Student: The target is a SAM-dependent methyltransferase from Geodermatophilaceae.

Target sequence: MEDWEQRRTSFGGVAADYALLRPGYPADAVAFLLGSRPLRVLDLGAGTGLLTDVLLAAGHEVVAVDLSAPMLDQLRARLPQVSAATGGAEAIPLPDADVDAVVAGQAAHWFDPAPAAAELRRVLRPGGVVGLVWNTRDERVPWVRALGELLAAEARDHEADQGVVDRFAVELPAAVQVHDSGTVQHVTPEQVVRGIGTRSYVATMDDAGRDRFLGSVRALLATHPDTRGRDVLELPYTTRAYRLALR

Starting minibinder sequence: MVTLTKDELIELYERNAPEEMKALGFRAFLDDFSEGFPDLFSDGTVTVEPDSPAYDYLKEFGLD

In silico complex, binder last:
């Protein structure tokens, strides 16, 4: 309790805890979306730049756009070479035909499809590509499934994400290809508990409710055969990348 | 049943977010909401049922 409130009022502590349990993106997913030739790429909904990191490592020139100025300030501090601007998918602050590709990680479900598709068509050069990508905890792993059940959140058959993709495939229009990949976060049990504790729906619980909820997460990790006694856990994610080639 | 756009969710957050949440801003709120309730999305909106966990959560931010 006391530590949580101190961390919630400290910008550095809150940002670090917020980043827990939010993985980066695998390089093969980016290669699937964009190929290997250096491109000029818009990272739409870039946040603190986790997808931007992988795009830069692949040799792309990146422009980052996000609604949140504080998130972009963190991105700029880590990646001063990246051009960043505040904006949304429905009014992208870039000129016509300015980029070869647009990618969005963990973001496109918030876009209003029709106006966002119009903006995507506007900013993309001819032959441009849209890449939509989501990370989902891999609940084929038993302790990860047990964690998901406890959180009352379930990574279902990517059905909601597929709905977003299908709508953009119609609105752009575009042909769709899909690629599955994966990543593993290495986290301590306490990092798992802390990362879950920063979620708004946990942070707004009363003190007793939050203590009970986080206590149940600790109890799961302390007793499950695959996590008990482990100092470091392997938390696997499935990454599903959808490549939308404008027609 | 209540259907909310991204902008309506941001407005709820901006009116009612506790001071201790302000450092992360509305983007963290949106990310957390979509992580907690991933199946509620359709066409950039969220639909919540009365008496559901998502509805109860949004009532903390003034949903009526």
């Amino acid at each position: 309790m006391e530590d949580w409130e101190q961390r919630r009022t400290s910008f550095g502590g809150v940002a670090a805890d917020y980043a827990l349990l939010r993985p980066g993106y695998p390089a093969d997913a980016v290669a699937f979306l964009l190929g290997s030739r250096p491109l000029r790429v818009l990272d739409l909904g870039a946040g603190t730049g986790l997808l931007t990191d992988v795009l830069l490592a692949a040799g792309h020139e990146v422009v980052a756009v996000d609604l949140s100025a504080p998130m972009l300030d963190q991105l700029r501090a880590r990646l001063p070479q990246v051009s960043a601007a505040t904006g949304g998918a429905e009014a992208i602050p870039l000129p016509d035909a300015d980029v070869d590709a647009v990618v969005a990680g963990q973001a496109a479900h918030w876009f209003d499809p029709a106006p966002a598709a119009a903006e995507l068509r506007r900013v993309l050069r001819p032959g441009g590509v849209v890449g939509l990508v989501w990370n989902t905890r891999d609940e084929r792993v038993p302790w990860v499934r047990a964690l998901g059940e406890l959180l009352a959140a379930e990574a279902r058959d990517h059905e909601a994400d597929q709905g977003v993709v299908d709508r953009f495939a119609v609105e752009l229009p575009a042909a769709v290809q899909v690629h599955d990949s994966g990543t593993v976060q290495h986290v301590t049990p306490e990092q798992v508990v802390r990362g879950i504790g920063t979620r708004s729906y946990v942070a707004t619980m009363d003190d007793a409710g939050r203590d009970r909820f986080l206590g149940s997460v600790r109890a799961l990790l302390a007793t499950h055969p695959d996590t008990r006694g482990r100092d470091v856990l392997e938390l696997p994610y499935t990454t599903r990348a959808y490549r939308l080639a404008l027609r | 049943m209540v259907t909310l756009t991204k902008d309506e969710l941001i407005e709820l957050y901006e009116r009612n977010a506790p001071e201790e949440m302000k450092a992360l801003g509305f983007r963290a709120f949106l990310d957390d909401f979509s992580e907690g309730f991933p199946d509620l999305f359709s066409d950039g909106t969220v639909t919540v049922e009365p008496d559901s966990p998502a509805y109860d959560y949004l009532k903390e931010f003034g949903l009526d």

All structures and binding effects here are computed estimates that only experiments could confirm.

What is the predicted verdict on Y57F: tighter, looser or the same binding?

Tutor: Much looser. The binder's Tyr57 rests against the target's Ser200 and Tyr201, and with phenylalanine no reliable bound arrangement emerges. Only the hydroxyl is removed, which suggests that this polar group matters. The start remains the reference.

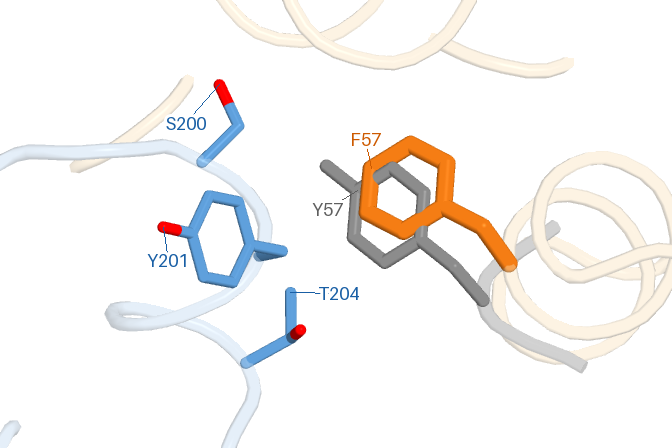
Y57F beside target Ser200, Tyr201 and Thr204, with the old side chain gray, the new one orange and target residues blue. Throughout, dashed lines are the polar contacts of just the one model drawn; the description keeps to bonds found in a majority of the models.

Student: Is F29D predicted to be affinity-enhancing, affinity-reducing or neutral?

Tutor: Affinity-reducing. The binder's Phe29, in helix 3, only grazes target Ser200, yet the aspartate design cannot be placed with confidence. Perhaps the ring supports the binder's own fold.

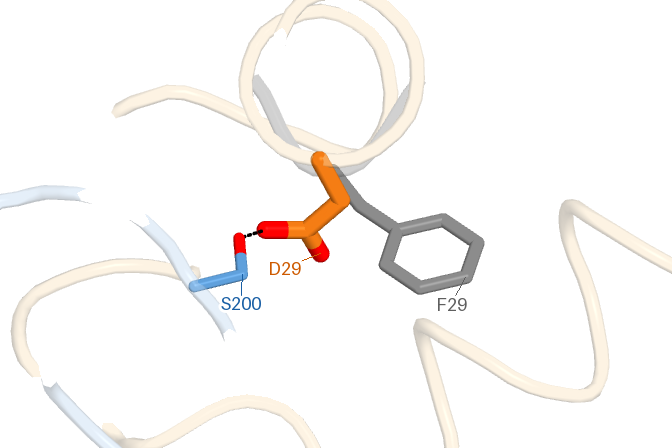
F29D with target Ser200.

Student: Should R27V make the binder bind better?

Tutor: No, it is predicted to bind far worse. Arg27, in binder helix 3, forms a salt bridge with target Asp66, hydrogen-bonds to the Gly45 backbone and lies against Ser68 and Met71. Valine lacks both the reach and the charge, which probably explains why no convincing complex forms.

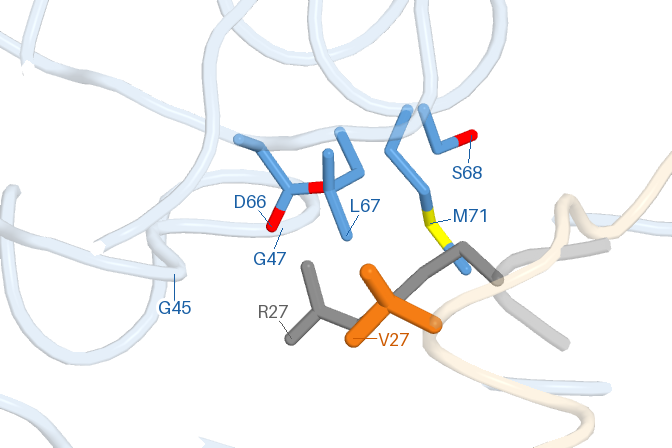
R27V with target Gly45, Asp66, Ser68 and Met71.

Student: Does L30A strengthen the binder's hold?

Tutor: No, modelled binding gets much weaker. The binder's Leu30 sits against target Trp110, while the alanine design has no dependable placement. A methyl group is probably too small to cover that broad ring.

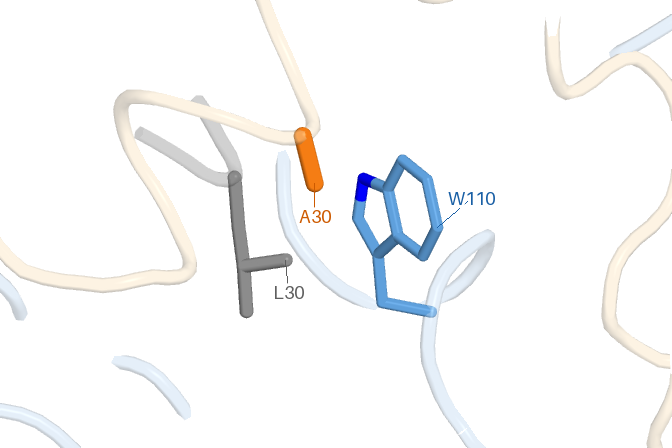
L30A with target Trp110.

Student: Does F41I gain or lose affinity compared with the reference?

Tutor: It gains predicted affinity and becomes the reference. In this binder loop, isoleucine meets target His109 and Trp110 just as phenylalanine does. Elsewhere, binder Lys6 and Ser34 gain hydrogen bonds to Trp110, and binder Gly44 gains a backbone bond to His109, although Ser34 loses some packing. The smaller side chain may let its neighbours settle closer.

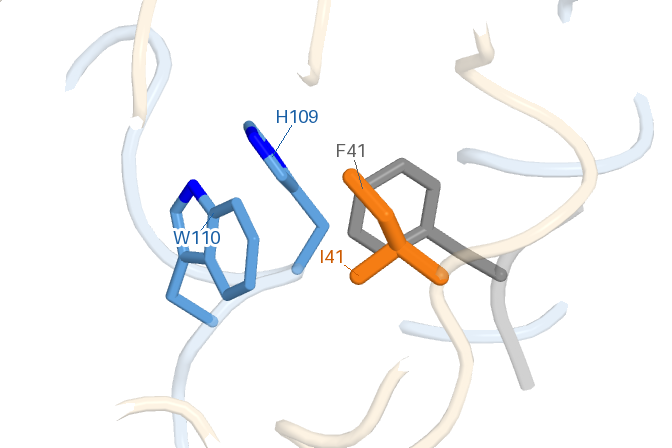
F41I with target His109 and Trp110.

Student: Does F33V retain, exceed or fall short of the new reference's binding?

Tutor: It is predicted to fall short. The binder's Phe33 only brushes target Trp110. Valine makes fuller contact, but binder Val46 loses its own contact with that ring, so the larger residue may help organize the surrounding side chains.

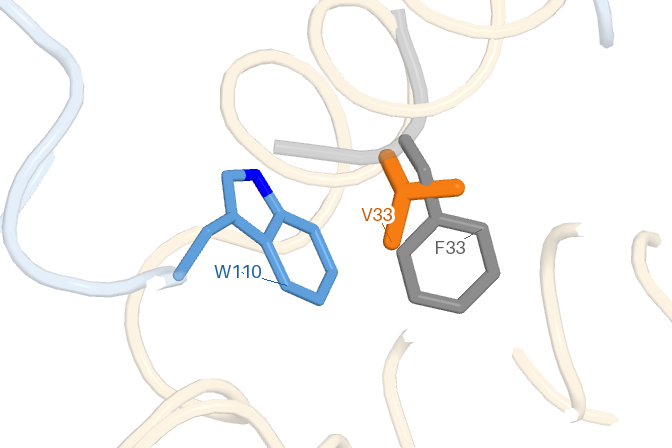
F33V with target Trp110.

Student: Tighter, looser or the same with F26Y?

Tutor: Looser, by the prediction. The binder's Phe26 leans on target Leu67 and Ser68. Tyrosine keeps the Leu67 contact and hydrogen-bonds to its backbone, but the Ser68 contact goes, as does the salt bridge from binder Glu35 to target Arg22. Accommodating the hydroxyl seems to cost more than it returns.

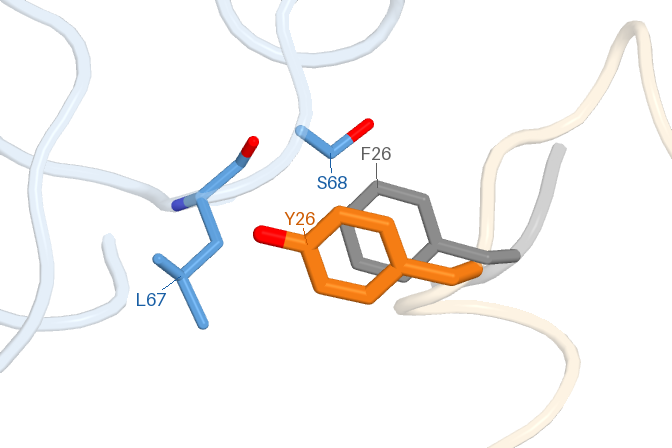
F26Y with target Leu67 and Ser68.

Student: How would you classify L24W?

Tutor: As affinity-reducing in the predictions. Leu24, in a binder loop, nestles against target Val14 and Tyr18. Tryptophan keeps Tyr18 and reaches Ala15 and Met71, but gives up Val14. The bulky ring may simply fit less well.

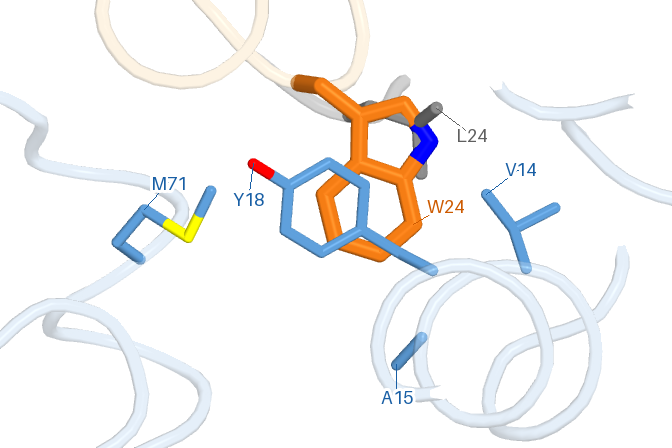
L24W with target Val14, Ala15, Tyr18 and Met71.

Student: Does D32N make it bind better?

Tutor: No, computed binding is far worse. Asp32, in binder helix 3, pairs with target Arg22, lies against Arg199 and hydrogen-bonds to both the side chain and backbone of Ser200. Asparagine is similar in size yet yields no trustworthy complex, pointing to a need for the negative charge.

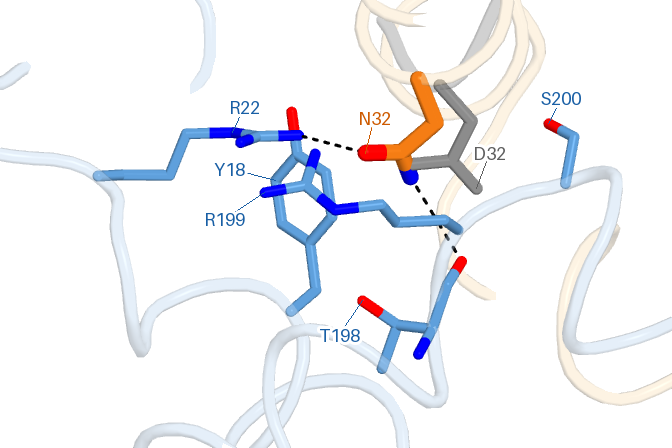
D32N with target Arg22, Arg199 and Ser200.

Student: Does D39H strengthen the hold on the target?

Tutor: Yes, it strengthens predicted binding, so the reference now carries F41I+D39H. Asp39, in a binder loop, sits near the target's acidic Glu154 and Asp157, whereas histidine just skims Ala153. Relief of charge repulsion plausibly contributes. Farther away, binder Ala23 gains contact with target Val14, and binder Leu24 with target Ser68 and Met71.

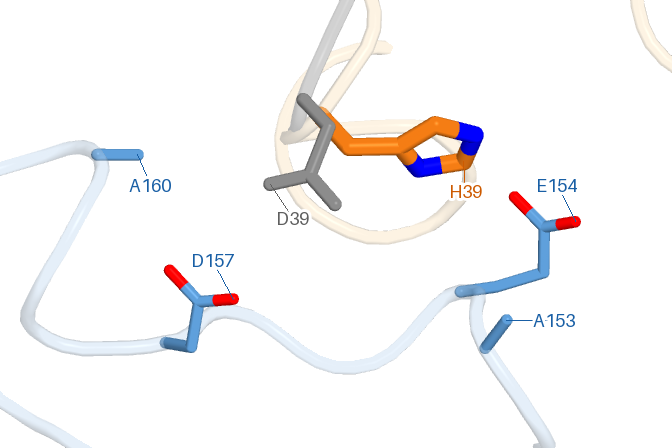
D39H with target Ala153, Glu154 and Asp157.

Student: Does P38E gain or lose affinity?

Tutor: It loses a great deal of predicted affinity. The binder's Pro38 lies along target Glu154, Ala155 and Arg156, and with glutamate the binding arrangement becomes uncertain. The change may both loosen the binder's loop and repel Glu154.

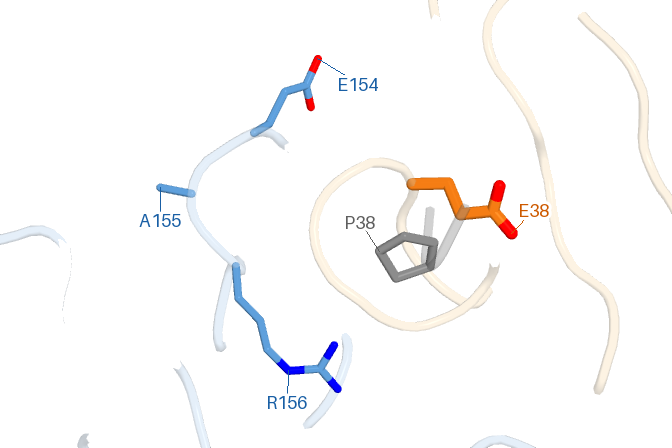
P38E with target Glu154, Ala155 and Arg156.

Student: Does E35N match, exceed or fall short of the reference?

Tutor: Its expected binding falls short. The binder's Glu35 forms salt bridges with target Arg22 and Arg199, while the shorter, neutral asparagine hardly reaches either. This basic patch again appears to favor an acid.

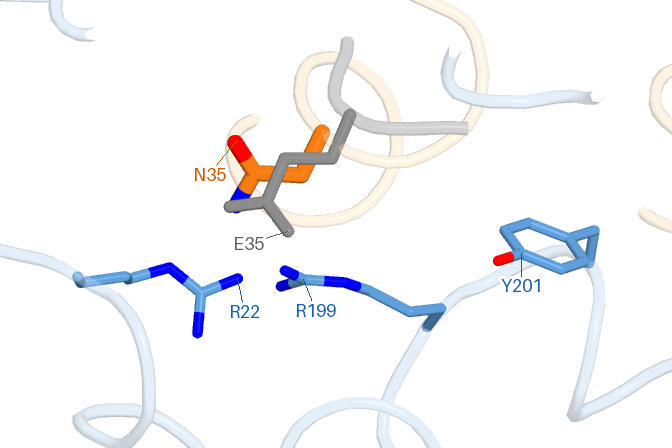
E35N with target Arg22 and Arg199.

Student: What is the verdict on R27N?

Tutor: Much looser predicted binding. Asparagine still hydrogen-bonds to target Asp66, but loses arginine's salt bridge and its contacts with Gly45, Ser68 and Met71. Binder Asp32 also loses its bridge to target Arg22. Taken with the valine design, this suggests that the site needs length and positive charge.

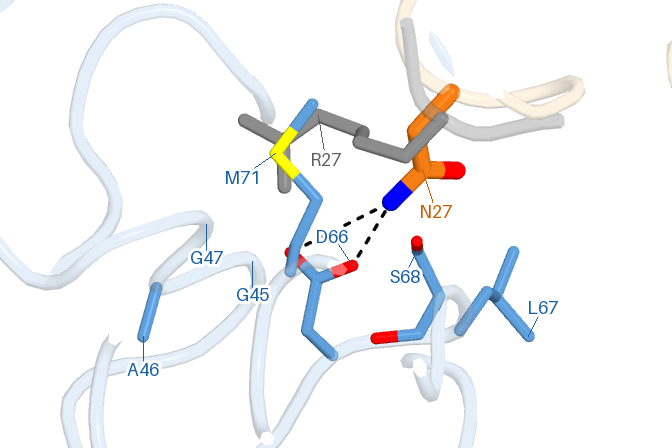
R27N with target Gly45, Asp66, Ser68 and Met71.

Student: Is H39Y enhancing, reducing or neutral?

Tutor: It reduces computed affinity. The binder's His39 has only a glancing contact with target Ala153, while tyrosine presses against Glu154. A larger ring may suit this acidic loop poorly, though the contacts give no clear reason.

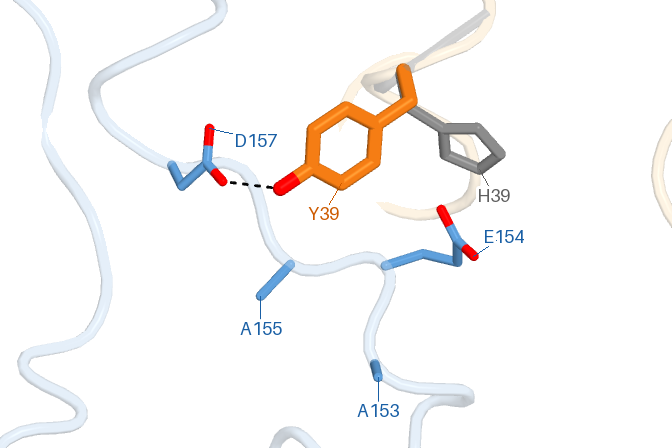
H39Y with target Ala153 and Glu154.

Student: Does G36E improve binding?

Tutor: No, predicted binding stays about the same, and the reference keeps glycine. The binder's Gly36 scarcely meets the target. Glutamate adds a salt bridge to target Arg199, contact with Ala153 and a backbone hydrogen bond to Glu154. However, some packing against target Met71, Tyr18 and Tyr201 is lost, so the effects may cancel.

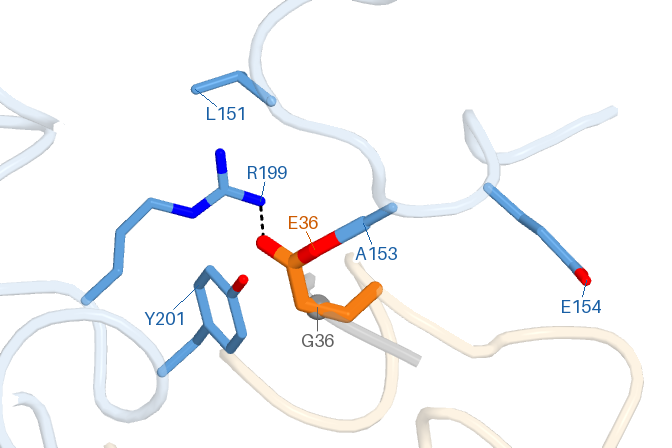
G36E with target Ala153, Glu154 and Arg199.

Student: Does F26P strengthen the binder's grip?

Tutor: Yes, modelled binding strengthens, and the change joins the reference. Phe26, at the start of binder helix 3, now touches only target Leu67, while proline touches Ser68 too. Binder Arg27 adds packing against target Asp66 and a backbone hydrogen bond to Ser68. Proline often suits a helix's first turn, and may position Arg27 better than either aromatic residue does.

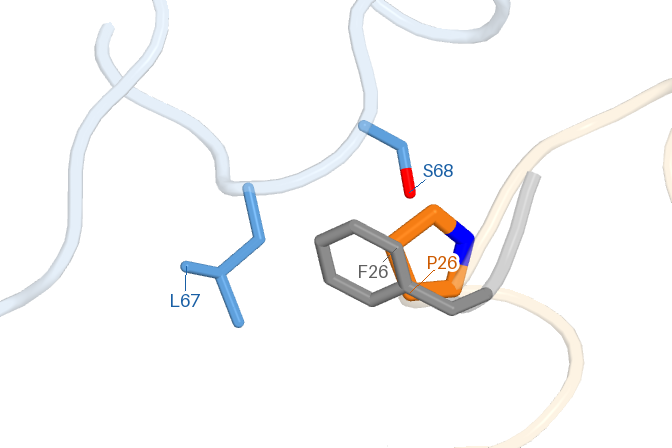
F26P with target Leu67 and Ser68.

Student: Does G25L gain or lose affinity against that reference?

Tutor: It is predicted to lose heavily. Gly25, in the binder loop before helix 3, lightly touches target Ser68 and Pro70. Leucine's backbone bonds to Ser68, but binder Leu24 loses that same bond, and binder Met21 and Ala23 lose contacts while others appear elsewhere. Glycine may allow a turn that leucine distorts.

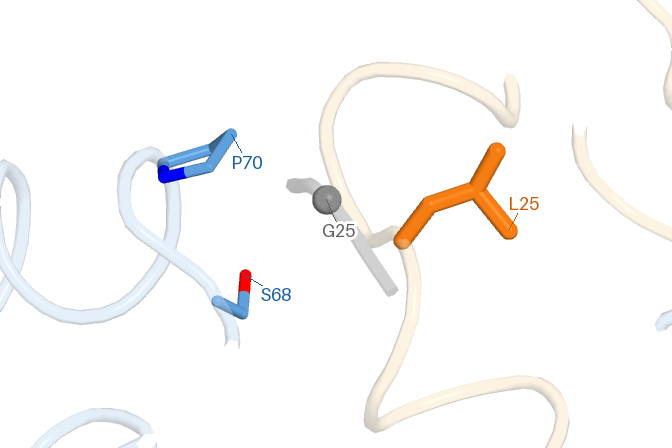
G25L with target Ser68 and Pro70.

Student: Does H39Q retain, exceed or fall short of the reference's binding?

Tutor: It falls far short in the prediction. Neither histidine nor glutamine holds a steady target contact here, yet the binder shifts. It gains some contacts but loses those from its Lys6, Leu9 and Met21 to target Glu90, Trp110 and Ser200, respectively. Local contacts don't explain this, and since glutamine is also uncharged, removing an acid seems insufficient to explain histidine's advantage.

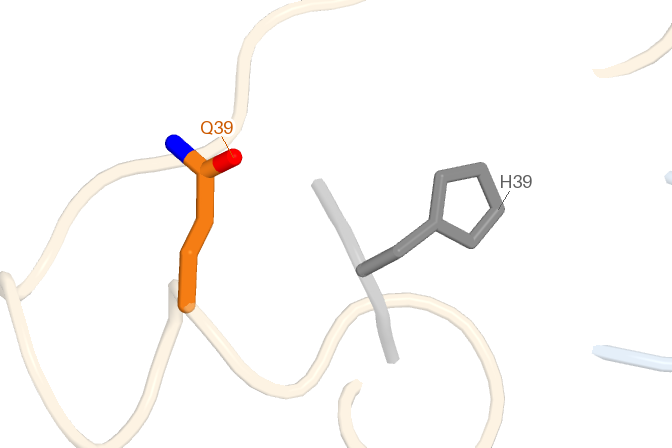
H39Q, with the old binder laid onto the new pose and no target residue close enough to draw.

Student: Which design comes out best overall?

Tutor: The one carrying F26P+D39H+F41I. It is predicted to bind far better than the start, with a confidently modelled interface.

Its sequence: MVTLTKDELIELYERNAPEEMKALGPRAFLDDFSEGFPHLISDGTVTVEPDSPAYDYLKEFGLD

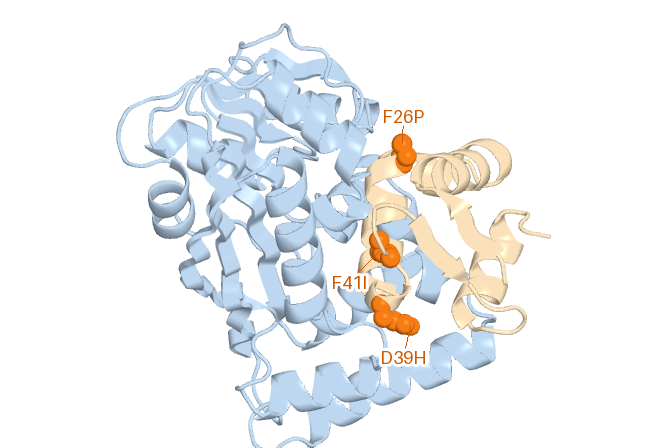
The whole final complex, with the target pale blue, the binder pale orange and the side chains of F26P+D39H+F41I as orange spheres.

Student: What does this target want from a binder?

Tutor: The predictions favor an interface centred on binder helix 3, with charges matched to the target. That means a long, positive Arg27 for target Asp66, and acidic Asp32 and Glu35 for target Arg22 and Arg199.

Around target Trp110, they favor hydrophobic side chains of particular sizes: the binder's Leu30, Phe33 and Ile41. Binder Leu24 suits target Val14 and Tyr18, and binder Tyr57 does best with its hydroxyl, which bonds to target Ser200 in the final complex.

They also favor the binder's Gly25, Pro26, Phe29 and Pro38, probably in part for the shape these give it. Near the target's acidic loop, histidine is the best residue tried at binder position 39.

They argue against neutralizing the paired charges, placing acids at binder positions 29, 38 or 39, shrinking 30 or 33, and adding bulk at 24 or 25. An extra contact at the changed residue is a poor guide by itself, because the rest of the interface can lose as much or more.